Student: The target is the division/cell wall cluster transcriptional repressor MraZ, from Sphingomonadales.

Target sequence: MSGDIIFSGNGICVADGKGRFALPLDMRKAVKASSGENRLCLTIHTQLPCAIGFGLSHKQWLESQVLEMERAARDRGESFDAEAEREARFADMEDLNFDDGGRFIMPPDIRDMMGITDAIVFVGTSRHIQMWDPQSLLDSEGRSPRVRHAVQRFLAERAAGGGK

Starting binder sequence: MSILERYREALRQFRAEIAAENFARAKELYQEGNRPKKAFEEKIENGEATEAQIAEFEAFDDEHFDLFQVYAKKKNRAEQ

Co-folded model of the target and the binder:
């Protein structure tokens, strides 16, 4: 169980000239602690238009979440398609390696599906790291006011012609 | 040796140990490359590097990243 590893904080990263993104330092350390190496597991969030990342120890916890959803639905007398949920969580899961600076290449299909172009907003939510296109984050409901403010400032600075 | 010469030499050795599948030694050489990398990044921050030096550094940094990906792929394959 990945209960000892907590993903917190936030950050915004612009891709370098080779299309590489970098995990924020604290998230990079947390993923390394979970995986035992510089290995990031990626998949697509089941409800939000963002990708999610975590370490290798978290995979068993994700399966337990599906079991809990299935159990809860059964307790309510409702149908629940556990196989579809597992497909959504595990079929698209991909492991990638990041360097000591936290740099990695976002898989092009995940990047395109999530609308990510040259910037990622990282949001730690305890169990995993959300990875958002900045505008997609603002177009969605929720997220903390501080995160939304930071993203709004980032986009405003780029629109003013100072950002490259 | 200059900072960039040290980086080039670290990368040469890293590549060689990857090819030999000496993964423990390759990991050490990857990390040794981080020293000249950080040293040169400081020169860039301080405005002490020429455009030609920065271009050479960027080529080495790209190679450092690419070799790490090769190292990780080979190491993972060897672990089945």
């Amino acid at each position: 169980m990945s209960g000892d590893i907590i993903f917190s904080g936030n950050g915004i990263c612009v891709a370098d000239g080779k299309g590489r993104f970098a995990l924020p330092l604290d998230m990079r350390k947390a993923v390394k602690a979970s995986s035992g190496e510089n290995r990031l597991c990626l998949t697509i969030h089941t409800q939000l238009p963002c990708a999610i990342g975590f370490g290798l120890s978290h995979k068993q916890w994700l399966e337990s979440q599906v079991l809990e959803m299935e159990r809860a639905a059964r307790d309510r007398g409702e149908s629940f398609d556990a196989e579809a949920e597992r497909e959504a969580r595990f079929a698209d899961m991909e492991d990638l390696n990041f360097d000591d600076g936290g740099r990695f290449i976002m898989p092009p299909d995940i990047r395109d599906m999530m609308g990510i172009t040259d910037a990622i907003v990282f949001v730690g939510t305890s169990r995993h790291i959300q990875m958002w296109d900045p505008q997609s984050l603002l177009d969605s409901e929720g997220r903390s006011p501080r995160v939304r403010h930071a993203v709004q400032r980032f986009l405003a600075e780029r629109a003013a012609g100072g950002g490259k | 040796m200059s900072i960039l010469e040290r980086y080039r030499e670290a990368l040469r050795q890293f590549r060689a140990e990857i090819a030999a599948e000496n993964f423990a030694r390759a990991k050490e050489l990857y990390q040794e490359g981080n020293r000249p990398k950080k040293a040169f990044e400081e020169k860039i921050e301080n405005g002490e590097a020429t455009e030609a030096q920065i271009a050479e550094f960027e080529a080495f940094d790209d190679e450092h990243f690419d070799l790490f990906q090769v190292y990780a792929k080979k190491k993972n394959r060897a672990e089945q």

Tutor: All the structures and binding outcomes we discuss are computed predictions, and none is a measurement.

Student: The first step is D61Y, in the binder's third helix. What happens?

Tutor: It is predicted to impair binding severely. Binder D61 forms a salt bridge with target R103, and with tyrosine there, no reliable bound arrangement emerges. A bulky, neutral ring probably cannot replace the carboxylate's attraction to arginine. The starting design remains the incumbent, the best so far.

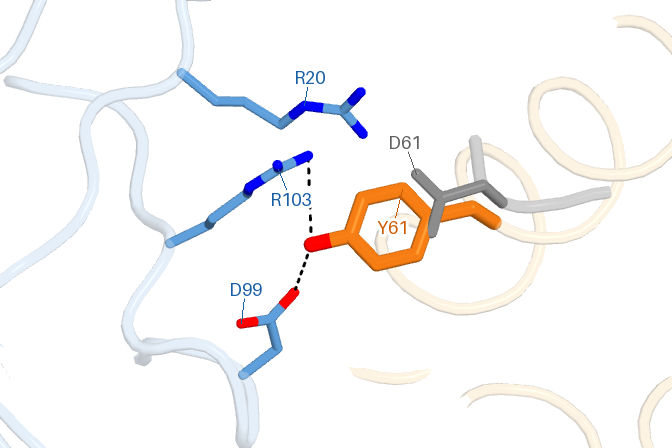
Binder D61Y beside target R20, D99 and R103, with the old side chain gray, the new one orange and target residues blue. These views use one predicted model apiece and draw its polar contacts as dashes; the text follows the consensus of the predictions, so the two can differ.

Student: What about D62Y, Q69R and A72L together, along the same helix?

Tutor: Predicted binding is greatly impaired, so they are dropped. In the incumbent, D62 forms salt bridges with target K18 and R20, Q69 hydrogen-bonds to the backbone of target N97, and A72 rests against that same residue. The variant cannot be placed with confidence. Losing the acid is a plausible cause, though either longer side chain might also crowd N97.

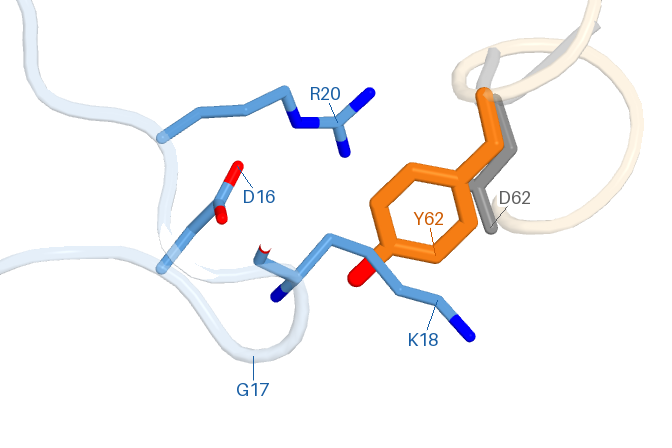
Binder D62Y, overlaid on the earlier pose, near target K18 and R20.

Student: And F68L alone, also in the third helix?

Tutor: This substitution is predicted to improve binding and joins the incumbent. The phenylalanine lies against target F98 and D99, whereas leucine keeps only the D99 contact. A smaller hydrophobic group may fit more comfortably, but the contacts alone do not explain the gain.

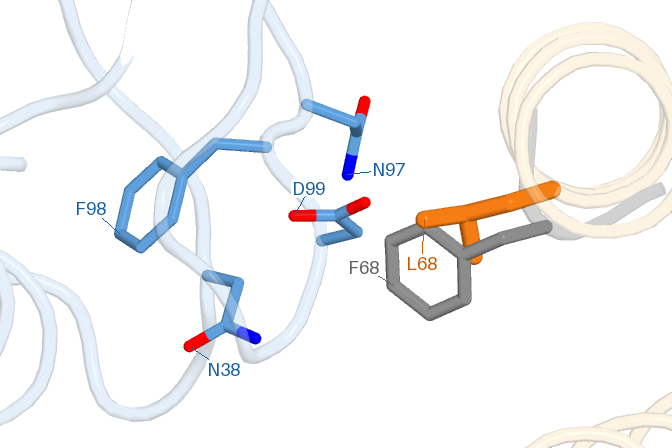
Binder F68L with target N38, N97, F98 and D99.

Student: Next comes N34R, in the second helix, with D62Q.

Tutor: The pair is predicted to impair binding sharply and is discarded. Binder N34 normally hydrogen-bonds to target D100, but this variant has no dependable pose. Glutamine at 62 is polar yet uncharged, which again suggests that target K18 and R20 need an acid, although N34R could share the blame.

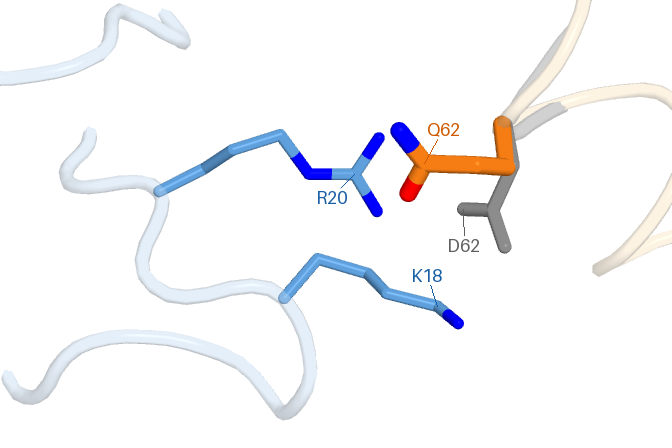
Binder D62Q, superimposed on the earlier pose, beside target K18 and R20.

Student: What do Y7F in the first helix and Q53E in the third do?

Tutor: Predicted binding is essentially unchanged, and the incumbent stays. Neither position holds a steady contact with the target before or after, so removing a hydroxyl and adding a charge there seem to matter little.

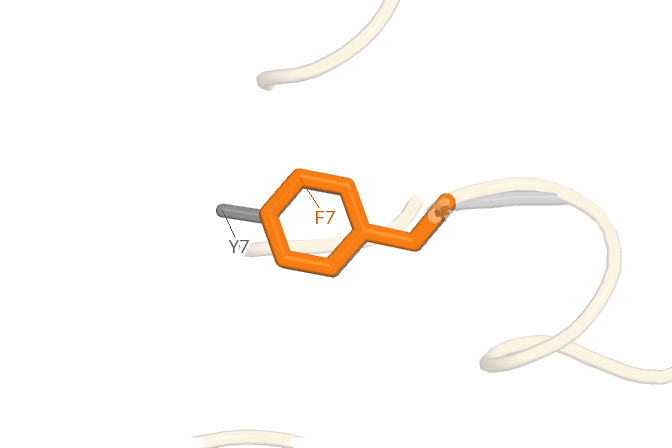
Binder Y7F, with no target residue close enough to draw.

Student: How does Y30W fare, in the second helix?

Tutor: It is predicted to impair binding, so tyrosine stays. Y30 sits against target D100 and hydrogen-bonds to its backbone, while tryptophan loses that bond and leans on target D99. Elsewhere, binder N34 gains packing against D100, binder K38 forms a salt bridge with it, and binder L68 meets target N97. Apparently these gains do not make up for the tyrosine's fit.

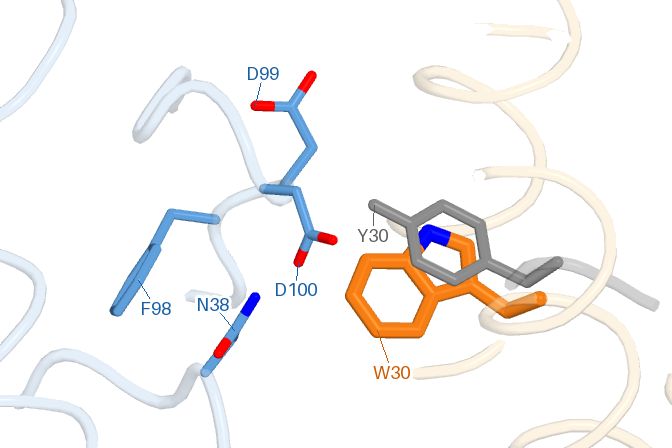
Binder Y30W with target N38, F98, D99 and D100.

Student: Suppose D61Y comes with F65E and Q69L?

Tutor: Binding is predicted to be heavily impaired, and the incumbent stands. Binder F65, in the third helix, nestles among target R20, D99, R103, F104 and I105. Glutamate would replace that broad aromatic surface with a negative charge near D99, and leucine at 69 cannot make glutamine's hydrogen bond. No convincing complex emerges, but D61Y alone has that effect, so the other substitutions cannot be judged.

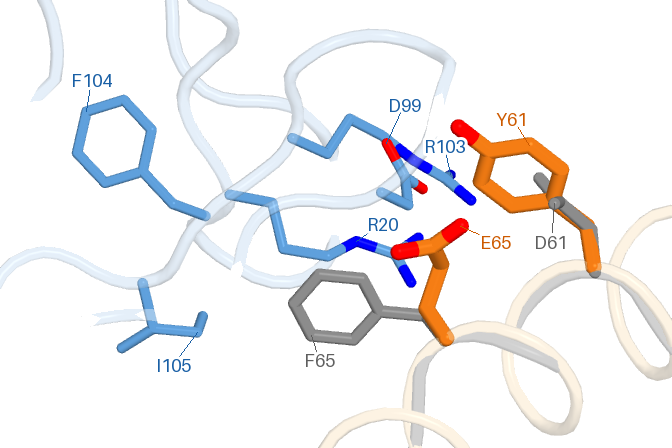
Binder F65E and D61Y, laid over the earlier pose, with target R20, D99, R103, F104 and I105.

Student: What about D62F, F65W and A72N?

Tutor: A large impairment of binding is predicted, with no trustworthy pose, and none is kept. Phenylalanine removes the charge facing target K18 and R20, tryptophan may be too large for the F65 site, and asparagine adds polar bulk beside target N97. Their effects cannot be separated.

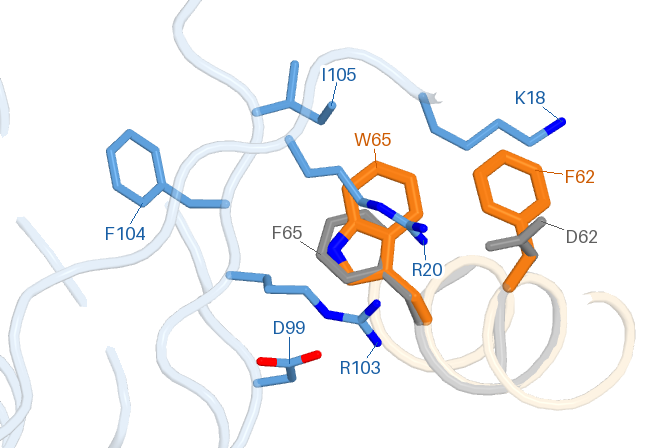
Binder F65W and D62F, overlaid on the earlier pose, with target K18, R20, D99, R103, F104 and I105.

Student: And E21G and T50S in the binder's loops, with K43R in its second helix?

Tutor: They leave predicted binding about where it is and are not carried forward. Neither the old nor the new side chains engage the target consistently, which fits the lack of effect.

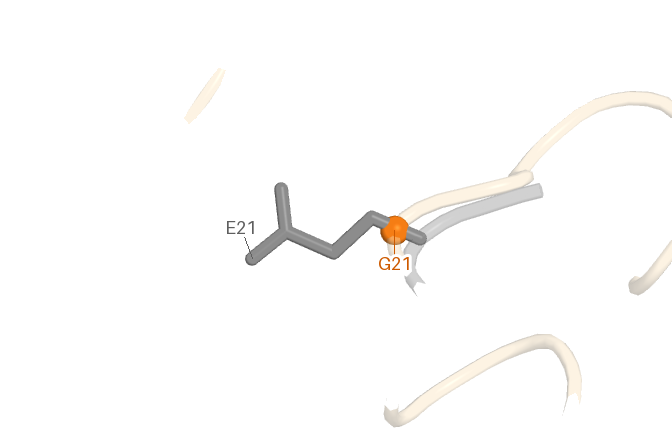
Binder E21G, with no target residue within drawing range.

Student: This step combines D62K, Q69Y and N76H in the third helix. What is the result?

Tutor: It is predicted to impair binding drastically, leaving the incumbent in place. Lysine at 62 would face the positive charges of target K18 and R20, and tyrosine adds bulk near target N97. Binder N76 only grazes target R39 and N97, and without a credible pose the histidine's role is unreadable. Every variant lacking D62 so far fares badly, though always alongside other substitutions.

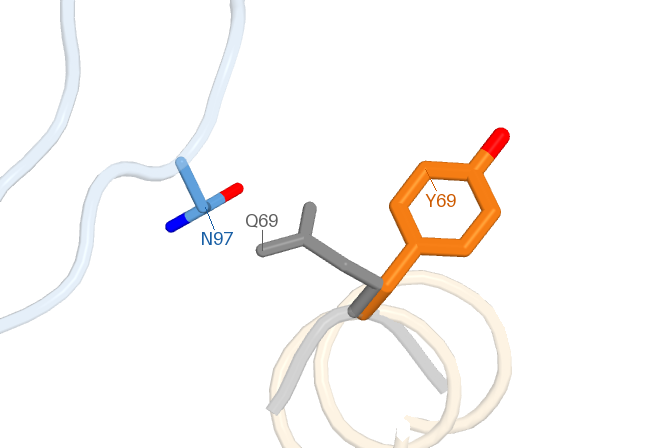
Binder Q69Y, superimposed on the earlier pose, beside target N97.

Student: What if N76H comes with A52E and Q69M, all in that helix?

Tutor: This set is predicted to improve binding and becomes the incumbent, retaining L68. H76 lies against target R39 and hydrogen-bonds to it, as suits a ring that is both flat and polar. M69 trades the backbone hydrogen bond to target N97 for packing against that residue, while position 52 still has no steady contact. The gain plausibly comes from 69, 76 or both, but neither is isolated.

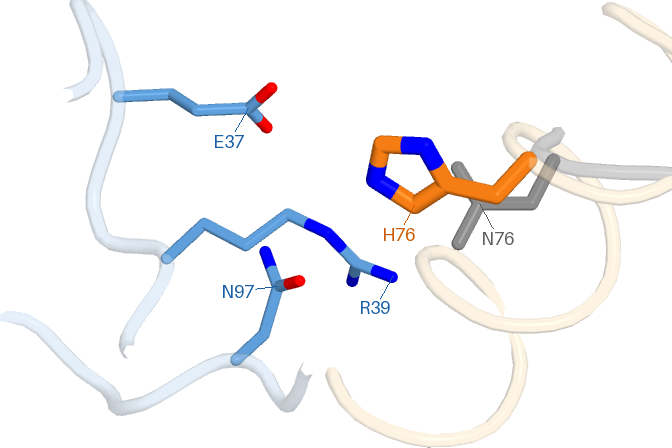
Binder N76H with target E37, R39 and N97.

Student: How about N34Q, H76Q and, near the binder's C-terminus, E79Q?

Tutor: Together they are predicted to impair binding and are set aside. Q34 touches target D100 without the hydrogen bond, perhaps because its extra methylene misplaces the amide. Q76 merely brushes target R39 and D95, giving up the histidine's hold on R39. Position 79 has no lasting contact either way.

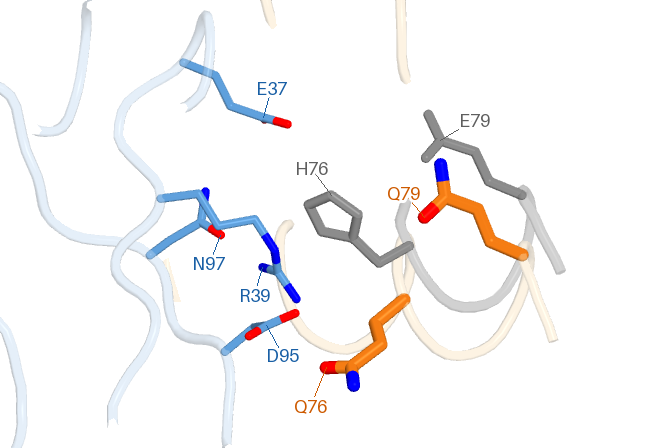
Binder H76Q and E79Q with target E37, R39, D95 and N97.

Student: What comes of N34E, D61L and F65I?

Tutor: They are predicted to impair binding severely, and none is adopted. Glutamate would bring a like charge toward target D100, leucine cannot form the salt bridge with target R103, and branched isoleucine may fill the phenylalanine's site poorly. With no reliable arrangement to inspect, any of these could be responsible.

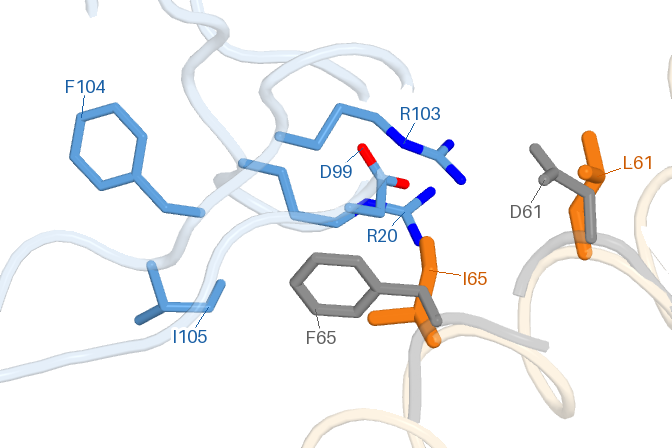
Binder F65I and D61L, laid over the earlier pose, with target R20, D99, R103, F104 and I105.

Student: And N34Q with K43R and H76N?

Tutor: Impaired binding is again the prediction, so the incumbent holds. Q34 loses the hydrogen bond to target D100, N76 returns to skimming target R39 and N97, and R43 makes no stable contact. Both steps containing N34Q also replace H76, so they cannot tell us which loss matters more.

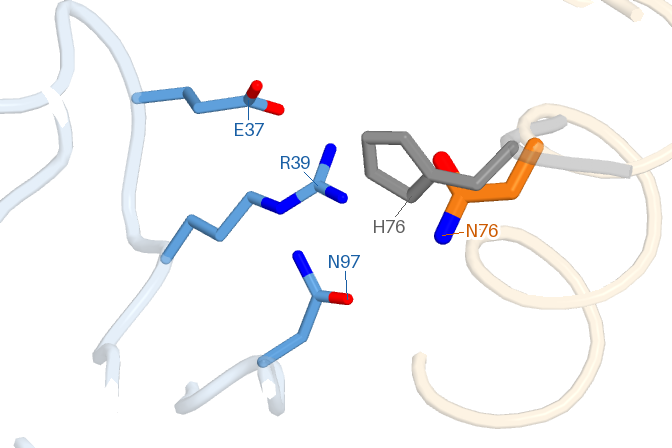
Binder H76N with target E37, R39 and N97.

Student: What about K27E and P36N, in the second helix?

Tutor: The pair is predicted to improve binding and enters the incumbent. Neither position touches the target steadily, but other contacts shift. Binder Y30 exchanges packing against target D100 for another hydrogen bond to it, binder N34 settles against D100, and binder H76 gains a hydrogen bond to target E37. Removing proline may steady the helix, though the charge reversal could also contribute.

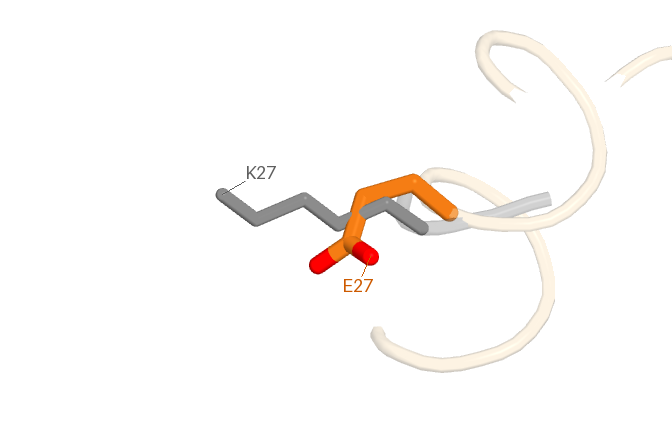
Binder K27E, with no target residue near enough to show.

Student: Which design is best overall?

Tutor: The present incumbent, carrying K27E, P36N, A52E, F68L, Q69M and N76H. Its predicted binding is greatly improved over the start, and its interface is modelled with confidence.

Final binder sequence: MSILERYREALRQFRAEIAAENFARAEELYQEGNRNKKAFEEKIENGEATEEQIAEFEAFDDEHFDLLMVYAKKKHRAEQ

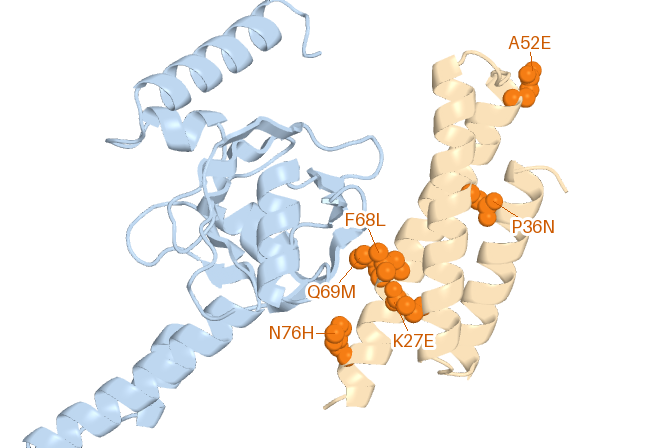
The whole final complex, with the target pale blue, the binder pale orange and side chains that differ from the start as orange spheres.

Student: So what does this target want from a binder?

Tutor: The predictions favor aspartates at binder positions 61 and 62, the first facing target R103 and the second target K18 and R20, beside a phenylalanine at 65 that reaches target F104 and I105. At target D100, they prefer hydrogen bonds from binder Y30 and N34. They also favor leucine at 68 against target D99, methionine at 69 and alanine at 72 against target N97, and histidine at 76 by target E37 and R39. Only positions 30, 61 and 68 are tested alone, so the other preferences are less certain.

They argue against removing either acid, replacing F65, enlarging the side chains at 30 or 34, and possibly leaving a proline in the second helix.